The target was a protein adenylyltransferase, or possibly one domain of it.

Target sequence: MNKESAELNRIKPKIVRILKKYGVKKAGIFGSYARGEQKKRSDIDILAQIPKSVNLYDFIGIKQDLEEALGKKVDLVEYGYIRLELKNRILREEVKII

Starting nanobody (VHH), numbered sequentially along the chain: QVQLVETGGGSVQAGDSLTLSCAASERTLILYSGGWYRQVPGKEREPVAALNVIYGIANYADSVEGRFTISRDNAKNTMYLRMSSLKPEDTAVYYCAALYILPGGRTEVYWGQGTQVTVSS

Structure prediction before any mutation:
Amino acid sequence: MNKESAELNRIKPKIVRILKKYGVKKAGIFGSYARGEQKKRSDIDILAQIPKSVNLYDFIGIKQDLEEALGKKVDLVEYGYIRLELKNRILREEVKII
Amino acid sequence: QVQLVETGGGSVQAGDSLTLSCAASERTLILYSGGWYRQVPGKEREPVAALNVIYGIANYADSVEGRFTISRDNAKNTMYLRMSSLKPEDTAVYYCAALYILPGGRTEVYWGQGTQVTVSS
Repeated sequence: MNKESAELNRIKPKIVRILKKYGVKKAGIFGSYARGEQKKRSDIDILAQIPKSVNLYDFIGIKQDLEEALGKKVDLVEYGYIRLELKNRILREEVKII
Repeated sequence: QVQLVETGGGSVQAGDSLTLSCAASERTLILYSGGWYRQVPGKEREPVAALNVIYGIANYADSVEGRFTISRDNAKNTMYLRMSSLKPEDTAVYYCAALYILPGGRTEVYWGQGTQVTVSS
């Protein structure tokens, strides 16, 4: 296991705790954190199956809670909104966390 | 820089209708979620209406249920709040918020500058 896996494992519990608070049952990490290529200023890219009950205000709240807990910008994406041309790459690199 | 632009605010009498619009200043963004909230001076902003993009389902604050309707026009990349049966209690600055897909696939939340709605007795 390389050193990039250690950083992912460090942030994962914080992400899981917050997402479960909002009822999320399926989630993963993609992008630079999933590839182990993150830099100090890198955003954290999170996929989540957002519950039907979550409106825009709840979505904003999830993102703010994640950013506060992680000290970094978060790109929170619903699985159904992955751009088609990127979908295969993103899902291949995704690290499932819930 | 991208800016949401609210239009349609103004002064009306109790019982009147207004429709607010919220559009991005840049036309390349894809709207996929939105909402409206309002603020009376000296009070916190409160949610008014929200559109769940995944299911196309609208949710409303109890105080506006049955009187307000949120909708969108995907062709114009615009979100609307139709307000009917307005009451003096609806007087506030109305803000839109929208979740857009940027070129490159990232998502971002944008906020409007606000538009005043004043309802007289």

All structures and outcomes below were computed, and none has been tested in the laboratory.

## Design 1: G34P and V53A

Combining G34P in CDR1 with V53A in CDR2 left this design far behind the starting nanobody in the prediction. The binder's Gly34 had only grazed target Leu56, and its Val53 had made no consistent contact. The variant could not be placed on the target with confidence, so there were no new contacts to compare. Proline restricts the backbone and may have distorted CDR1, but the two replacements were not separated.

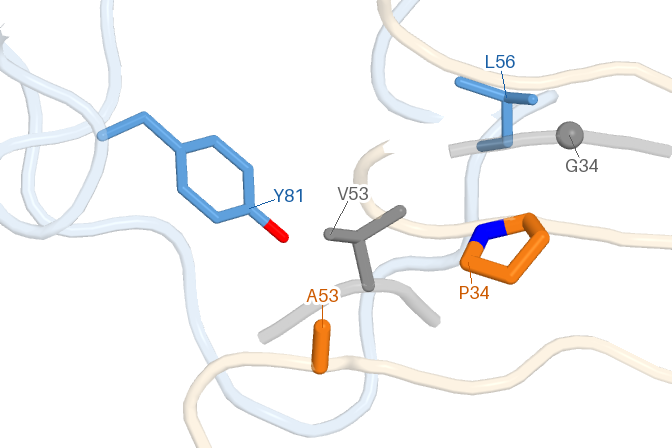
G34P and V53A near target Leu56 and Tyr81, with old side chains in gray, new ones in orange and target residues in blue. These views use one predicted model apiece and draw its polar contacts as dashes; the text goes by what most predictions agree on, which may be fewer bonds.

## Design 2: N52D, G105N and T107K

N52D in CDR2, together with G105N and T107K in CDR3, was expected to reduce affinity sharply. In the parent, the binder's Asn52 and Thr107 hydrogen-bonded to the backbone of target Val54 and Leu76, respectively, while its Gly105 brushed target Arg83. Again, no reliable binding mode emerged. Disturbing short polar side chains that engage the target's backbone was a plausible cause, and the starting nanobody remained the parent.

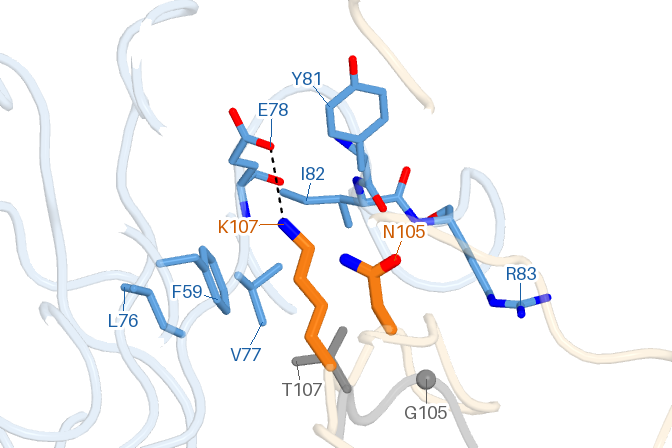
T107K and G105N, shown with target Phe59, Leu76, Glu78 and Arg83.

## Design 3: L99V

With the single CDR3 replacement L99V, the design came out ahead in the prediction. The binder's Val99 rested against Phe59 on the target's helix, as the leucine had, and its Ile57 gained contact with target Lys52. The shorter, branched side chain may have kept the hydrophobic contact while letting the surfaces settle together more easily. This design became the parent.

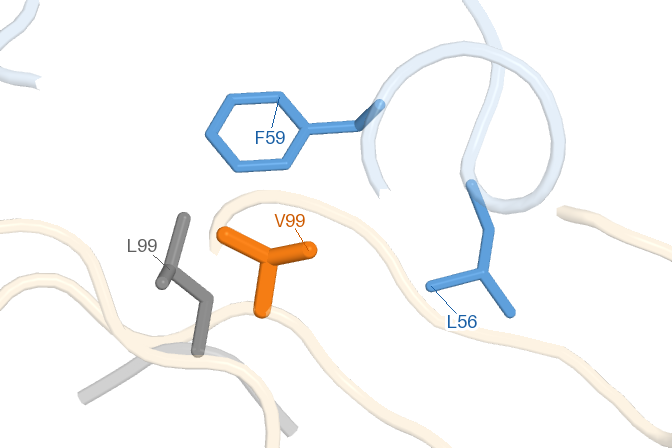
L99V beside target Leu56 and Phe59.

## Design 4: Y55L

Y55L in CDR2 was expected to reduce affinity. Like the tyrosine, the binder's Leu55 lay against Lys52 in a target loop. However, binder Ile57 lost its contact with that lysine, and the backbone of binder Thr107 lost a hydrogen bond to target Lys63. An aromatic ring offers a broad face to a lysine's hydrocarbon chain, which leucine may have matched less well. The parent kept its tyrosine.

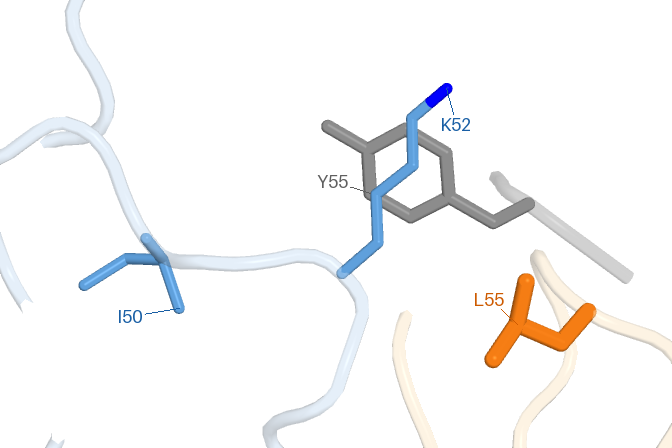
Y55L next to target Ile50 and Lys52.

## Design 5: R106S

The prediction put R106S, in CDR3, behind the parent. The binder's Arg106 had packed against Asp75 on the target's strand and formed a salt bridge with it, whereas serine kept only the packing. Neighboring binder Thr107 lost its backbone hydrogen bonds to target Lys63 and Leu76, although binder Glu108 gained a salt bridge with target Lys73. Serine may have been too small to steady this stretch of CDR3, and it was not kept.

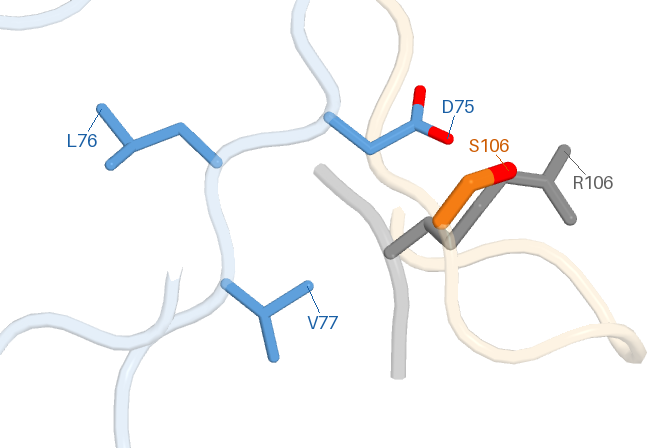
R106S alongside target Asp75, Leu76 and Val77.

## Design 6: N52S, V99I and R106K

This design carried N52S, V99I and R106K, and it came out far behind in the prediction. The binder's Ser52 gave up the asparagine's hydrogen bond to the backbone of target Val54 and barely reached that loop. Binder Ile99 touched target Leu56 as well as Phe59, while binder Lys106 stayed against target Asp75 but formed its salt bridge with Asp43.

CDR2 gained backbone hydrogen bonds to target Val54 and Leu56, but binder Thr107 lost its hold on target Phe59 and Lys63. The extra bulk at binder position 99 may have shifted the fit, though no replacement could be blamed individually. None was carried forward.

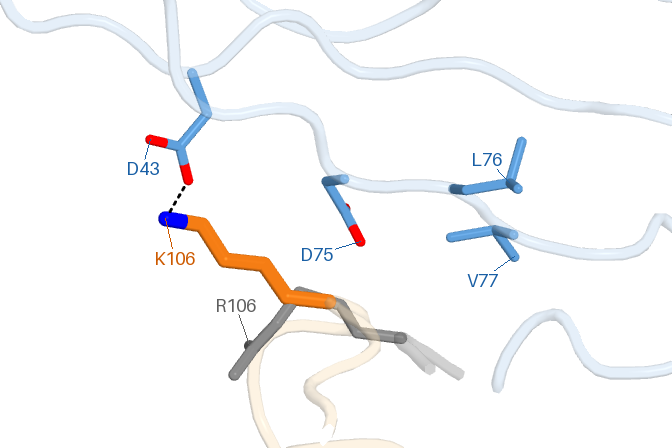
R106K with target Asp43, Asp75, Leu76 and Val77.

## Design 7: N52S and R106I

Pairing N52S with R106I left predicted affinity about the same. This time the binder's Ser52 hydrogen-bonded to the backbone of target Lys52, in place of the asparagine's bond to Val54. Binder Ile106 packed against target Asp75 with no salt bridge. Elsewhere, new hydrogen bonds joined binder Tyr32 to target Glu78 and binder Leu51 to target Leu56, while binder Ile57 left target Lys52.

Serine at position 52 was therefore tolerable in this setting, and bulk at position 106 seemed to matter more than charge. The parent was retained.

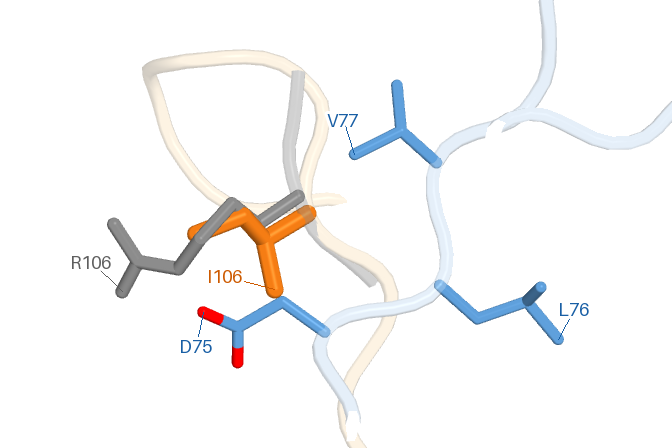
R106I against target Asp75, Leu76 and Val77.

## Design 8: I101V

Shortening a CDR3 side chain through I101V was expected to reduce affinity. The binder's Val101 kept the isoleucine's contact with target Tyr81 and also reached Arg83, which CDR1 now engaged too. Further along CDR3, however, Arg106 lost its salt bridge with target Asp75, and Thr107 lost its backbone hydrogen bonds to target Lys63 and Leu76. The binder appeared to have moved toward the Arg83 loop at the expense of its pairing with the strand. Ile101 stayed in the parent.

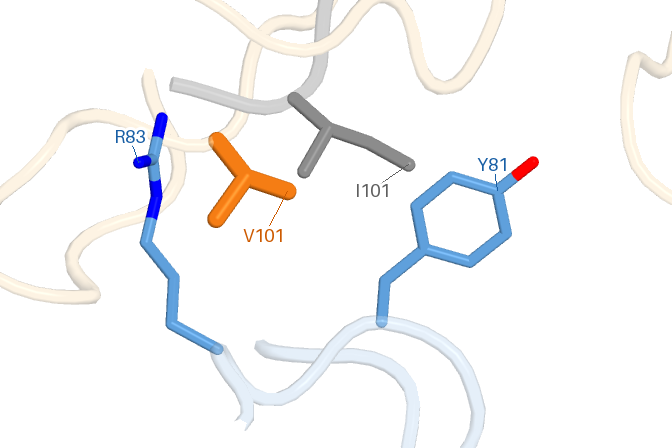
I101V near target Tyr81 and Arg83.

## Design 9: I30R, Y32R and I54R

Three arginines, introduced by I30R and Y32R in CDR1 and I54R in CDR2, were together expected to enhance affinity. The binder's Arg30 packed against target Tyr81, which the isoleucine had only skimmed. Binder Tyr32 had lain against target Glu78 and Tyr81, and its successor Arg32 formed a salt bridge with Glu78 and touched Phe59. Binder Arg54 made less contact with Tyr81 than the isoleucine had. In CDR3, Glu108 gained a salt bridge with target Lys73, and Val109 reached target Lys63.

Arginine can both pair with a carboxylate and lie against an aromatic ring, which probably suited this patch. The individual contributions were unresolved, and all three passed into the new parent.

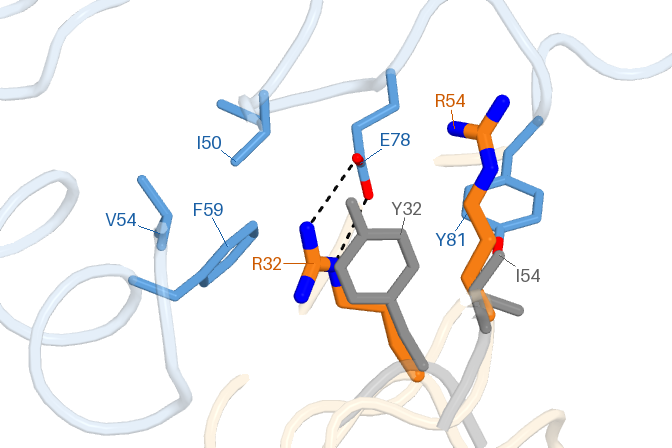
Y32R and I54R around target Phe59, Glu78 and Tyr81.

## Design 10: S33A and V53A

S33A in CDR1 and V53A in CDR2 brought this design out ahead in the prediction. The binder's Ala33 sat against target Leu56, as the serine had, and position 53 still had no stable contact. Nearby, binder Arg32 added packing against target Glu78 and Tyr81, and binder Asn52 added a hydrogen bond to the backbone of target Lys52.

A methyl group may suit a leucine neighbor better than a hydroxyl does, but the gain belonged to the pair, and both entered the parent. The acceptance of V53A here also made the proline the likelier problem in design 1.

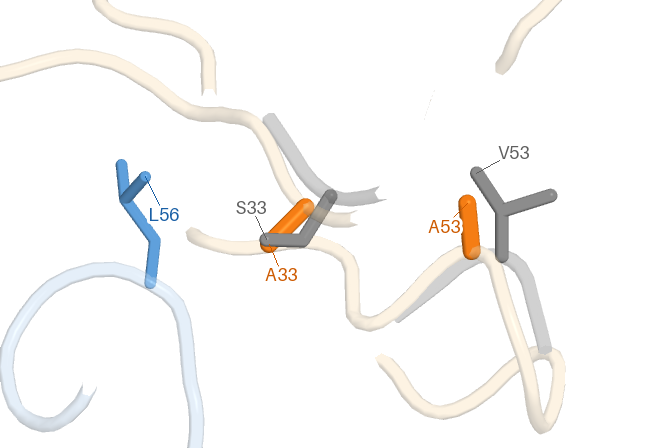
S33A and V53A, shown with target Leu56.

## Design 11: N52R

On its own, N52R in CDR2 was expected to reduce affinity greatly. The binder's Asn52 had hydrogen-bonded to the backbone of both Lys52 and Val54 in the target. Arginine kept the bond to Lys52, lost the one to Val54 and lay against target Asn55. Binder Arg54 lost the salt bridge with target Glu78 and the packing on Tyr81 that it made in this parent, and binder Ile57 came away from target Lys52. The long side chain probably did not fit so close to the target's backbone and displaced CDR2. Asn52 was retained.

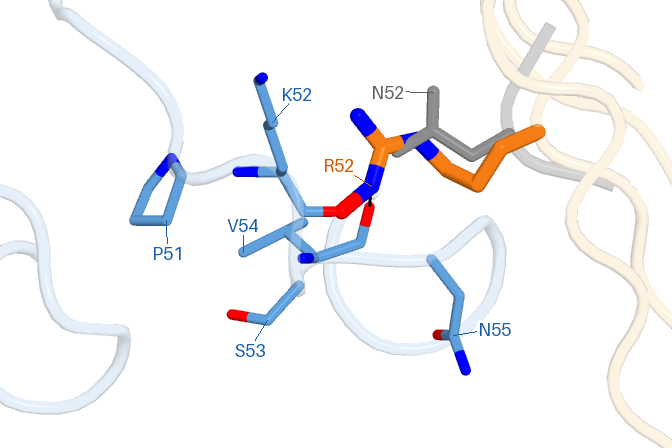
N52R beside the target loop from Pro51 to Asn55.

## Design 12: I57L and R106K

The conservative replacements I57L in CDR2 and R106K in CDR3 made no clear difference in the prediction. The binder's Leu57 packed against target Lys52 just as isoleucine had. In this parent, binder Arg106 rested on target Asp75 with its charge close to the like charge of target Lys73. Lysine kept the packing, avoided that approach and formed a salt bridge with Asp75. The apparently better charge pairing brought no overall benefit, so the parent was unchanged.

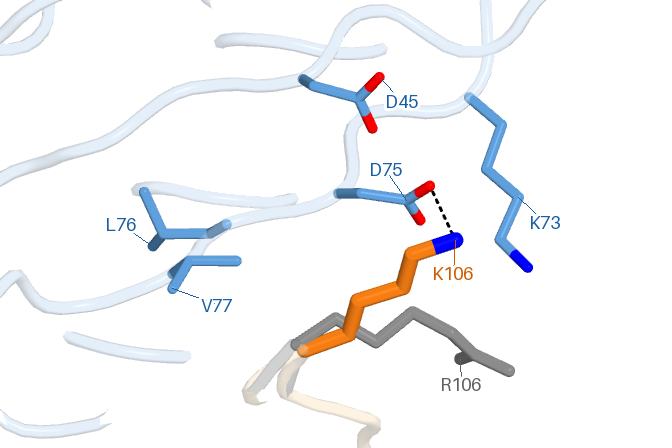
R106K among target Asp45, Lys73 and Asp75.

## Design 13: R106I

Tried alone, R106I came out level with the parent in the prediction. The binder's Ile106 preserved the packing against target Asp75 and removed the positive charge near target Lys73, while binder Val109 lost contact with target Lys63. This supported the inference that position 106 needed a substantial side chain but not necessarily a charged one. The parent kept arginine.

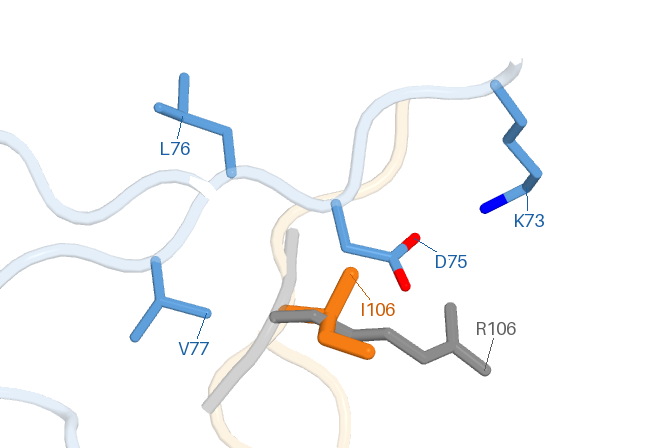
R106I near target Lys73, Asp75 and Leu76.

## Design 14: Y55N, G104T and R106N

A design with Y55N in CDR2 and G104T and R106N in CDR3 fell behind in the prediction. The binder's Asn55 barely reached target Lys52, against which the tyrosine had packed. Binder Thr104, like the glycine, only brushed target Arg83, and binder Asn106 remained against target Asp75. Binder Arg32 and Arg54 both left target Tyr81, with Arg54 now touching Lys52.

The result agreed with the earlier setbacks from removing the ring at position 55 and using a small polar residue at position 106, although neither was isolated here. The replacements were dropped.

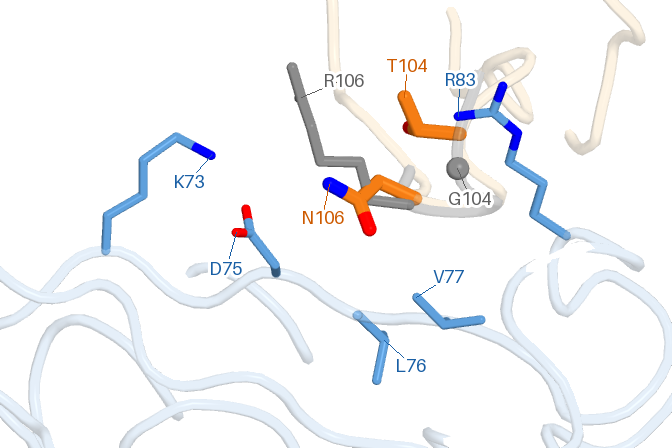
R106N and G104T, shown with target Lys73, Asp75 and Arg83.

## Design 15: R30I, R32Y and G34F

Two CDR1 reversions, R30I and R32Y, were combined with G34F, and a large reduction in affinity was expected. The binder's Ile30 barely met target Tyr81, where the arginine had packed. Binder Tyr32 kept the packing against target Phe59, Glu78 and Tyr81, but offered Glu78 a hydrogen bond in place of a salt bridge. Despite its size, binder Phe34 only grazed target Leu56, as glycine had. Binder Asn52 also lost its hydrogen bonds to the target's backbone.

The loss of the arginines, strain from a large ring at a glycine position, or both could have been responsible. The parent stood.

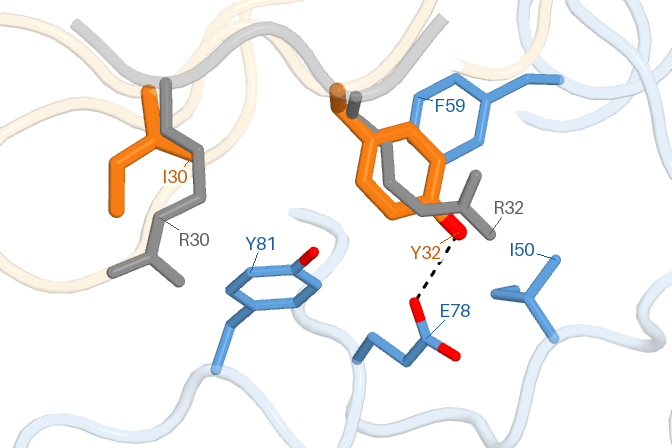
R32Y and R30I with target Phe59, Glu78 and Tyr81.

## Design 16: Y55E and T107I

Y55E in CDR2 plus T107I in CDR3 finished far behind the parent in the prediction. The binder's Glu55 lay against target Lys52 but formed no salt bridge, despite the opposite charges. Binder Ile107 packed against target Phe59, Leu76 and Glu78 and kept the backbone pairing with Leu76. However, it lacked the hydroxyl with which threonine had bonded to that residue's backbone, and the hydrogen bond to target Lys63 disappeared too. Binder Arg32 also lost its packing against target Glu78 and Tyr81.

Added hydrophobic contact apparently could not make up for losing the hydroxyl and the aromatic ring, whose separate costs were unknown. Neither replacement was kept.

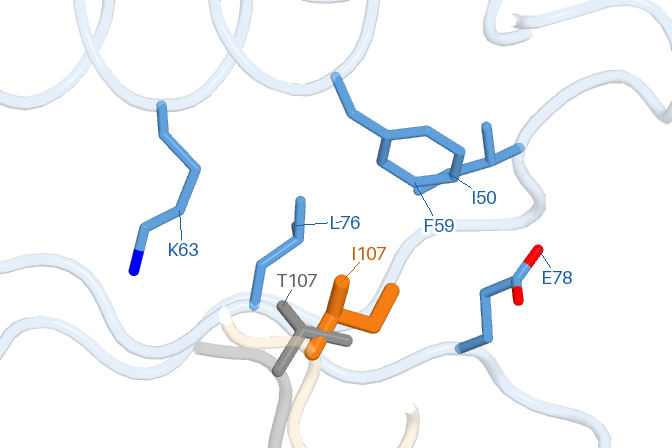
T107I among target Phe59, Lys63, Leu76 and Glu78.

## The overall best and what the target favored

Design 10 was the best overall, carrying I30R, Y32R, S33A, V53A, I54R and L99V. It came out far ahead of the starting nanobody in the prediction, with a confidently modelled interface.

Final sequence: QVQLVETGGGSVQAGDSLTLSCAASERTLRLRAGGWYRQVPGKEREPVAALNARYGIANYADSVEGRFTISRDNAKNTMYLRMSSLKPEDTAVYYCAAVYILPGGRTEVYWGQGTQVTVSS

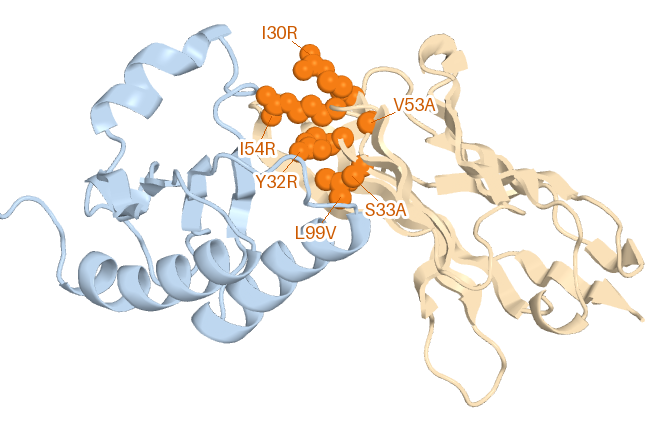
The whole final complex, with the target in pale blue, the binder in pale orange and the side chains that differ from the start as orange spheres.

On the target's helix, the predictions favored compact nonpolar side chains: binder Ala33 against Leu56, Val99 against Phe59, and Val109 with Trp111 against Ile60. Target Tyr57 was held by the nanobody's framework, packing against Tyr37 and Pro47 and hydrogen-bonding to the nearby backbone. Those framework residues were never varied. Around target Glu78 and Tyr81, the predictions favored the binder's arginines at positions 30, 32 and 54 as a group, supplying salt bridges and packing, along with Ile101 against the ring.

Where the target offered its backbone, short polar side chains were preferred. Binder Asn52 engaged the loop at Lys52 and Val54, with serine tolerated in one combination, and binder Thr107 engaged the strand at Leu76. The side chain of target Lys52 was best served by binder Tyr55, with isoleucine or leucine at position 57. Beside target Asp75, binder position 106 accepted arginine, lysine or isoleucine.

The predictions argued against arginine at binder position 52, small polar residues at 106, shortening Ile101 and removing the ring of Tyr55. Designs that replaced Gly34 or Thr107 also fared very poorly, though always with other replacements present. Added contacts tended not to help when they came at the cost of the hydrogen bonds that held CDR2 and CDR3 against the target.